# Covering a helical face of an acyl-CoA-binding protein

The surface covered here combines two kinds of chemistry. Aromatic and aliphatic side chains offer greasy contact, while lysines and arginines around them invite negative charge. The target is the acyl-CoA-binding protein from an unclassified Rhodoblastus, one of a family of small helical proteins that bind fatty acyl-CoA molecules. The binder is an 86-residue minibinder. All structures and binding outcomes below are calculated, not measured, and whether any of these designs binds in reality is unknown.

Target sequence: MDEIARHFDEVVARIKALPANGPAQPSNELKLALYGLFRQARDGDVHGDKPGVFDLVGKFKYDAWARNRGMSKDEAMRAYVALAESFARDHGVTL

Starting binder sequence: MEKKVIKLLKKKLKPYSESVRERFIKKFKENFSDDEKALILAGLKAEENFESQSSDDDDFDIFTDDDIVDLSFKALKDFVKKKLNQ

In the starting model, binder F60, in a long loop, packs against target V12, I15, K16, L34, Y35, F38 and Y80. Its loop neighbor F63 covers target K31, L32, Y35 and K61. Binder helix 4 lies along the target too, with D67 pairing with K31 and L71 meeting N28, V57 and F60. Elsewhere, binder K12, L44, E47, L76 and F79 gather around target F54.

Each step changes two binder residues in the parent sequence, the best design so far. A change is carried forward only if it is predicted to improve binding.

## E47->R and F79->L

This step reverses a charge in binder helix 3 and trims an aromatic ring in helix 4. The pair is predicted to impair binding, so the parent sequence stays. E47 packs on target G52 and F54 and hydrogen-bonds to the backbone of V53 and F54; R47 keeps only the packing on F54. L79 still meets V53 but loses F54, and the unchanged binder L76 lets go of F54 as well. Thinner cover over that phenylalanine may be part of the reason, though the two mutations can't be separated.

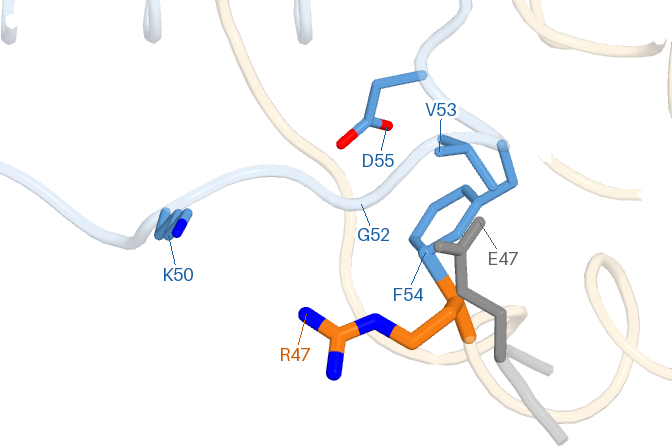
Binder E47->R with target K50, G52, V53, F54 and D55; the old side chain is gray, the new one orange and the target's residues blue. Only one of the repeated predictions is pictured each time, with dashes for its possible hydrogen bonds; the description keeps to bonds found in a majority of the models.

## D56->T and F79->L

The F79 mutation returns, now with a loop aspartate replaced by a neutral threonine. Computed binding hardly moves, and the parent sequence is kept. D56 forms a salt bridge with target R39 but also sits near the like-charged D43. T56 makes only slight contact with R39, so a lost attraction and a relieved repulsion may roughly cancel. This time L79 keeps its packing on both V53 and F54.

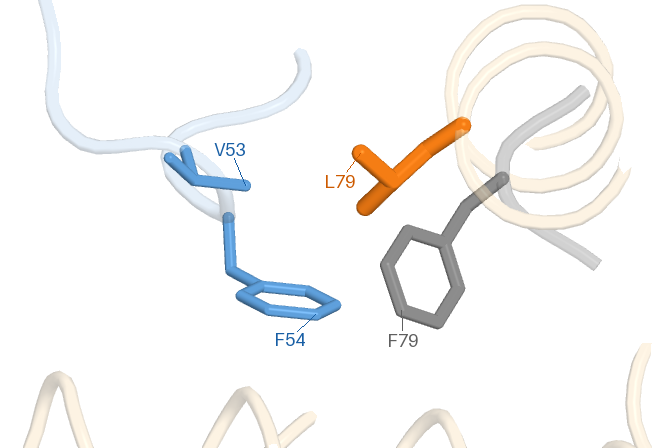
Binder F79->L beside target V53 and F54.

## K12->R and F63->L

One positive residue replaces another in binder helix 1, and a loop phenylalanine becomes leucine. The calculation sees little difference, so neither mutation is carried forward. R12 gives up the salt bridge to target D55 but hydrogen-bonds to the backbone of F54, which it still packs against. L63 keeps K31 and loses L32, Y35 and K61. Leucine is still a sizeable hydrophobic residue, which may soften that loss.

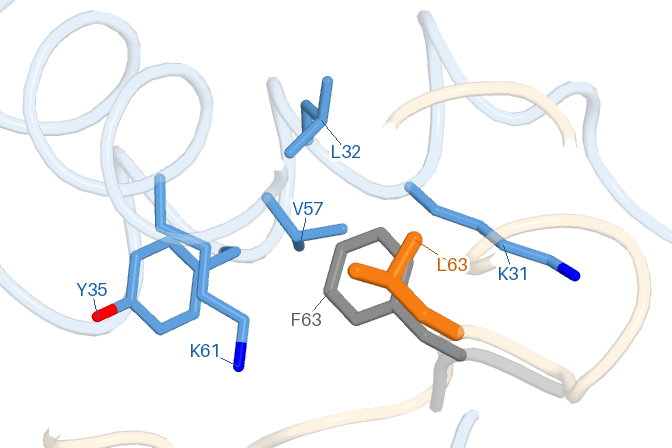
Binder F63->L with target K31, L32, Y35, V57 and K61.

## I62->V and D78->P

Here a loop isoleucine loses one carbon, and a proline enters binder helix 4. The modelled interaction gets weaker, and the parent sequence stands. V62 keeps its backbone hydrogen bond to target K31 and its packing on K16 and K31, but no longer reaches I15. D78 only grazes target F60, and P78 has no steady contact. Proline generally fits poorly inside a helix, so strain there is a possible cause, but the smaller side chain at 62 could also contribute.

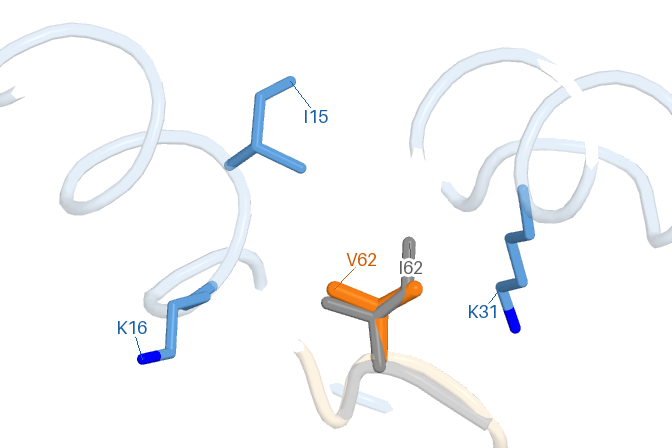
Binder I62->V with target I15, K16 and K31.

## F60->Y and S72->M

The central loop phenylalanine gains a hydroxyl, and a small polar residue in helix 4 becomes a long hydrophobic one. Predicted binding is about level with the parent sequence, which remains in place. Y60 holds on to target V12, K16, Y35, F38 and Y80 and adds a hydrogen bond to Y80, while losing I15 and L34. M72 keeps L56 and adds V57. Gains and losses may balance; away from the mutations, binder K12 also loses its salt bridge to D55.

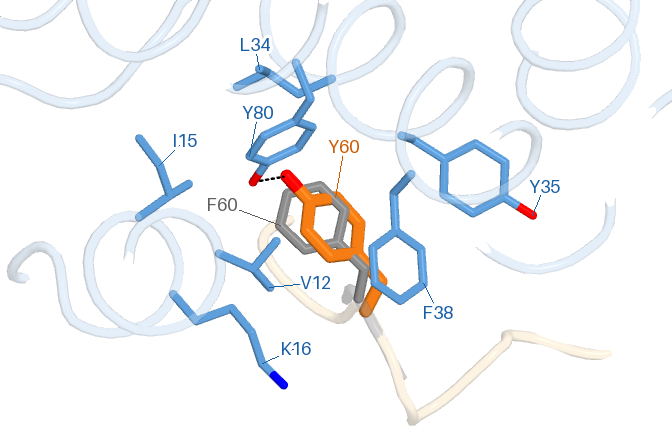
Binder F60->Y with target V12, I15, K16, L34, Y35, F38 and Y80.

## K12->L and A75->F

Both mutations add hydrophobic character, one in place of a charge in helix 1 and the other in place of a small alanine in helix 4. The result is near neutral by the calculation, and the parent sequence is unchanged. L12 loses the salt bridge to target D55 but packs on F54 and L56. F75 keeps L56 and F60 and adds F54 and K59, while binder L76 loses F54 and F79 loses V53. The larger ring may simply take over contacts its neighbors made.

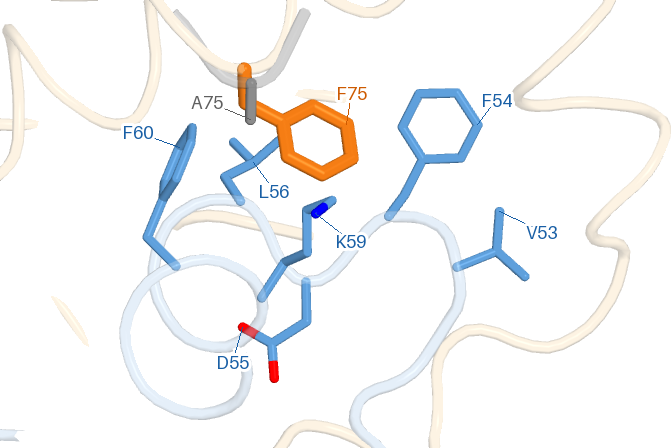
Binder A75->F with target V53, F54, D55, L56, K59 and F60.

## F50->R and F60->Y

F60->Y comes back, paired with an arginine at a loop position where phenylalanine has no steady target contact. Computed binding goes up, and both mutations enter the parent sequence. R50 forms a salt bridge with target D55 and hydrogen-bonds to the backbone of target K50. Y60 makes the same contacts as when it was paired with S72->M. The new charge opposite D55 may therefore help, but no step tests either mutation alone.

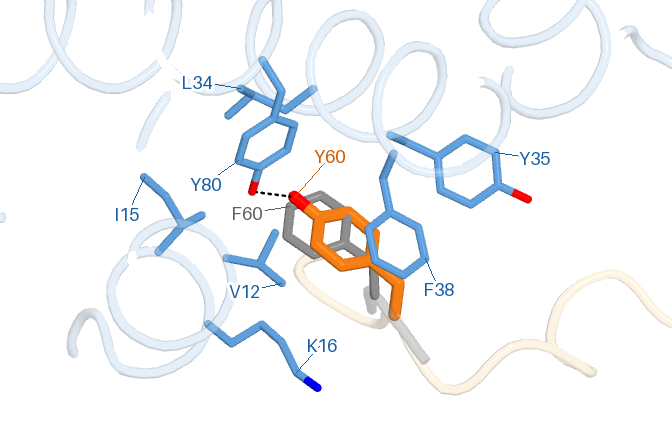
Binder F60->Y with target V12, I15, K16, L34, Y35, F38 and Y80.

## D67->N and F79->M

An aspartate in helix 4 loses its charge, and F79 becomes a flexible methionine. The calculation disfavors this pair heavily, and the parent sequence stays. N67 still packs on target N28 and K31 and hydrogen-bonds to both, but the salt bridge with K31 is gone. M79 keeps V53 and F54. The missing negative charge opposite a lysine may contribute, though the contacts alone don't account for so large a drop.

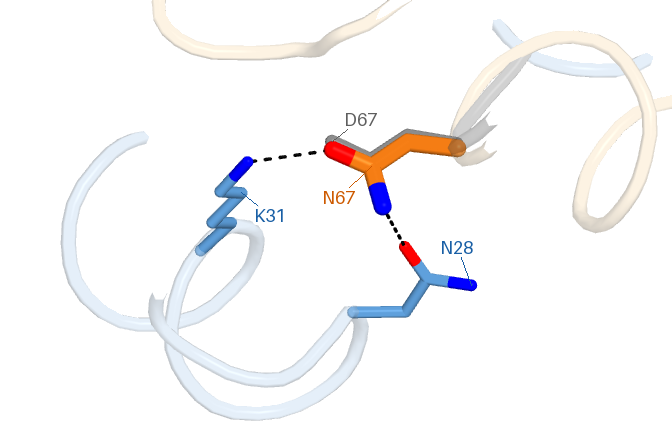
Binder D67->N with target N28 and K31.

## L44->F and D56->E

A helix 3 leucine becomes an aromatic residue, and a loop aspartate grows by one carbon. Together they are predicted to impair binding, and neither is kept. F44 still packs on target F54, where binder I40 now joins it. In the current parent sequence D56 pairs with target K61; E56 pairs with R39 instead. Charge and greasy contact both survive, so the contacts don't explain the result.

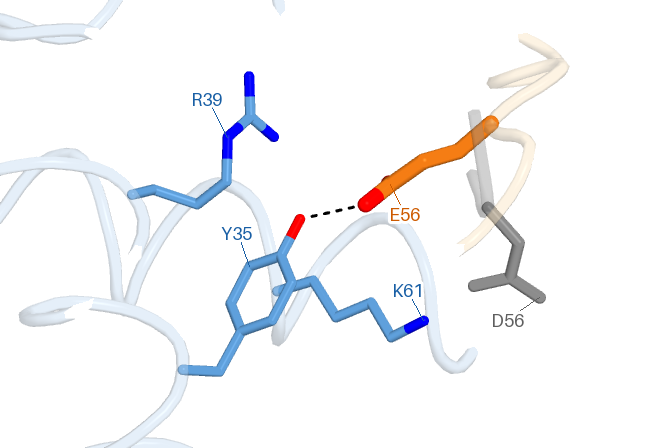
Binder D56->E with target Y35, R39 and K61.

## F63->A and T64->Q

Two neighboring loop residues change: a large ring shrinks to a methyl group, and a threonine becomes a longer polar glutamine. Predicted binding is much weaker, and the parent sequence holds. F63 had covered target K31, L32, Y35 and K61, and T64 had touched A20. The model can't place either replacement reliably. Losing the bulk of the phenylalanine is a likely contributor, but T64->Q changes alongside it.

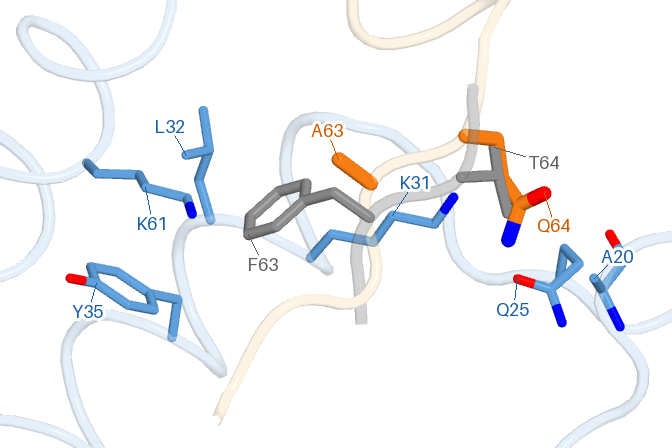
Binder F63->A and T64->Q with target A20, Q25, K31, L32, Y35 and K61.

## I40->N and R50->K

A hydrophobic helix 3 residue turns polar, and the loop arginine becomes lysine. The modelled interaction is essentially as strong as before, and the parent sequence is retained. Both I40 and N40 make only marginal contact with target F54. K50 loses the salt bridge to D55 and the hydrogen bond to the backbone of target K50, yet it keeps the positive charge, which may be enough. Binder E47 also gains hydrogen bonds to the backbone of V53 and F54.

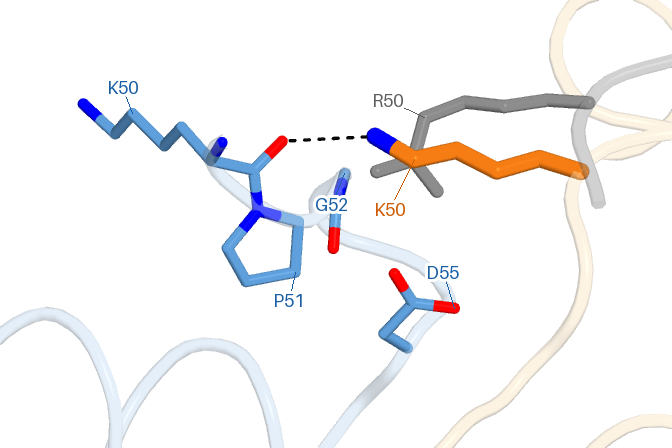
Binder R50->K with target K50, P51, G52 and D55.

## E47->L and R50->Y

This step removes two charges, one in helix 3 and one in the loop. The pair is disfavored by the calculation, and the parent sequence remains. L47 packs on target F54 just as E47 does. Y50 keeps the hydrogen bond to the backbone of target K50 but can't form a salt bridge with D55, and binder K12 loses its own salt bridge there. Less positive charge facing D55 may be part of the cause.

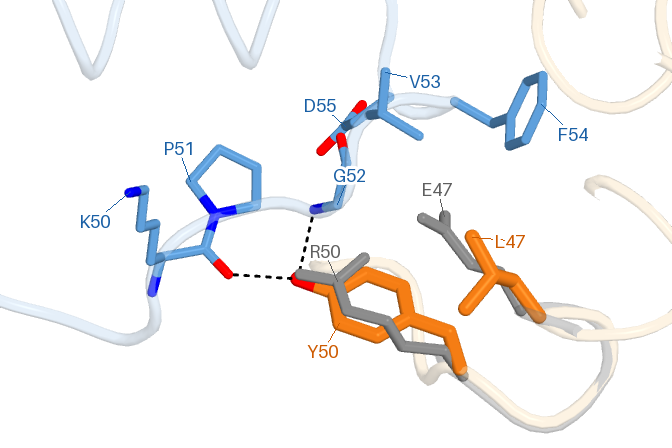
Binder R50->Y and E47->L with target K50, G52, V53, F54, D55 and P51.

## D67->E and L71->V

Both helix 4 mutations are conservative: a longer acid and a smaller hydrophobic residue. Even so, computed binding falls sharply, and neither is adopted. E67 keeps the packing on target N28 and K31 and the salt bridge with K31. V71 still meets V57 and F60 but loses N28, and binder F63 loses Y35. The shorter valine may leave a gap, but these modest changes don't fully explain the size of the fall.

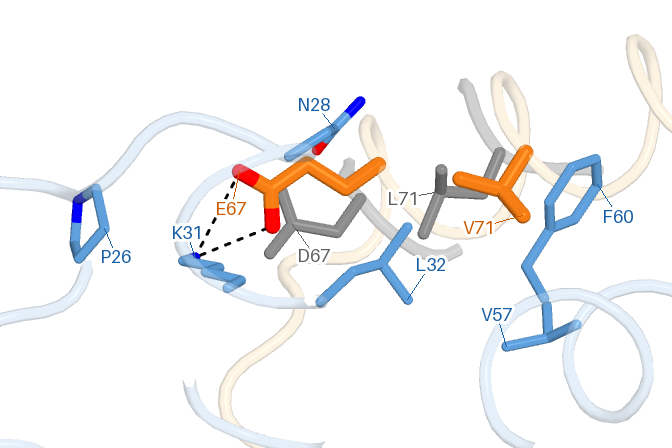
Binder L71->V and D67->E with target P26, N28, K31, L32, V57 and F60.

## S19->E and S52->I

A helix 2 serine becomes acidic, and a loop serine becomes hydrophobic. The pair is predicted to improve binding, and both mutations join the parent sequence. Neither old nor new residue 19 has a steady target contact, and residue 52 only brushes D55 either way. Nearby, binder Q53 now packs on target D49, the backbone of D56 hydrogen-bonds to R42, and D57 hydrogen-bonds to Y35. A better-settled loop could be the reason, but the mutated residues' own contacts don't show why.

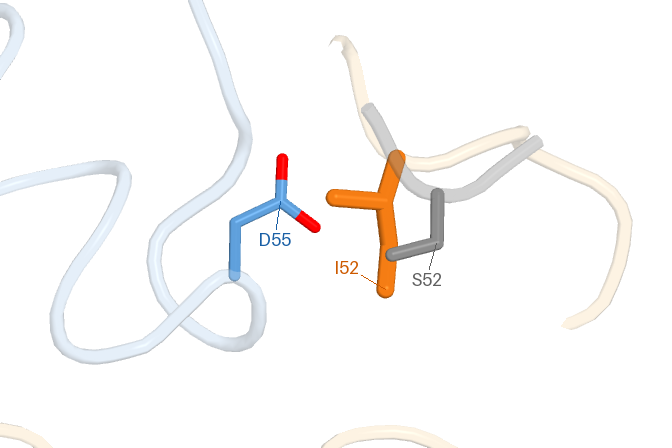
Binder S52->I beside target D55.

## D59->N and I62->L

One loop residue loses its charge while another hydrophobic residue changes shape. Predicted binding is weaker, and the parent sequence stays. L62 gains target I15 and L34 while keeping K16 and K31, so it does not lack contact. N59 keeps its backbone hydrogen bond to K16 but loses the salt bridge with R42. That lost charge may matter, as may the contacts that binder D56 and D57 give up with R42 and Y35.

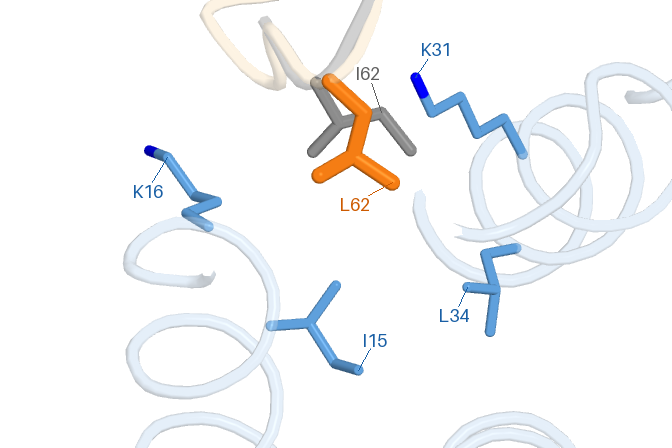
Binder I62->L with target I15, K16, K31 and L34.

## D58->T and F79->Y

A loop aspartate becomes neutral, and the helix 4 phenylalanine gains a hydroxyl. The calculation finds no clear change, so the parent sequence is kept. Residue 58 has no steady target contact before or after. Y79 packs on V53 and F54 as F79 does, perhaps because it keeps the aromatic ring.

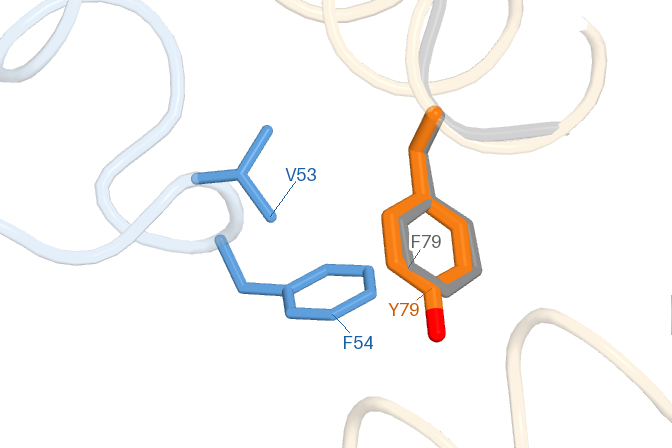
Binder F79->Y beside target V53 and F54.

## The final design

The best design overall is the one reached with S19->E and S52->I, which also carries F50->R and F60->Y. It is predicted to bind better than the starting sequence.

Final binder sequence: MEKKVIKLLKKKLKPYSEEVRERFIKKFKENFSDDEKALILAGLKAEENREIQSSDDDDYDIFTDDDIVDLSFKALKDFVKKKLNQ

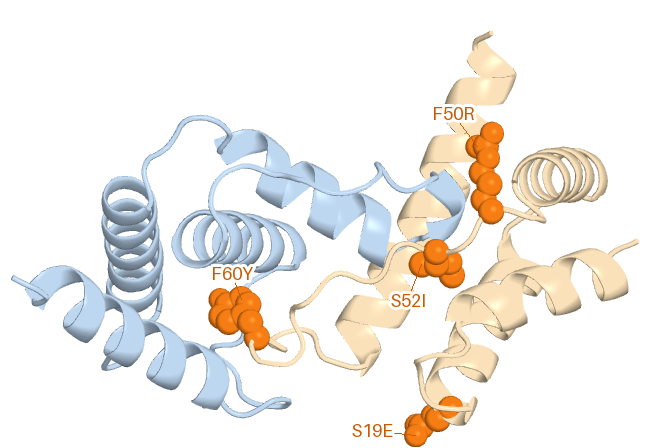
The whole final complex, with the target pale blue, the binder pale orange and the side chains that differ from the start shown as orange spheres.

## What this target wants from a binder

The predictions favor a loop that places a large aromatic residue at binder position 60, against target V12, K16, Y35, F38 and Y80. Tyrosine serves at least as well as phenylalanine in the pairs tried. Position 63 calls for hydrophobic bulk: leucine is tolerated alongside K12->R, while alanine appears in a pair with a large predicted loss.

Around the target's basic residues, acids look useful. Binder D59 faces R42 and D67 faces K31, and every pair that alters either one is predicted to be worse. Their partner mutations leave the exact cause open, and D67->E shows that keeping the charge doesn't guarantee a good result. Near target D55, a positive residue at binder position 50 seems suitable, whereas the salt bridge from K12 looks dispensable.

Target F54 wants greasy cover from binder helices 3 and 4. Position 79 accepts leucine or tyrosine in some pairs, but methionine appears only in a poor one. The predictions also advise caution with E47, I62 and L71, since each pair that changes them scores worse, and with proline inside helix 4. Finally, S19->E and S52->I are a reminder that a predicted gain can come without an obvious new contact at the mutated residues.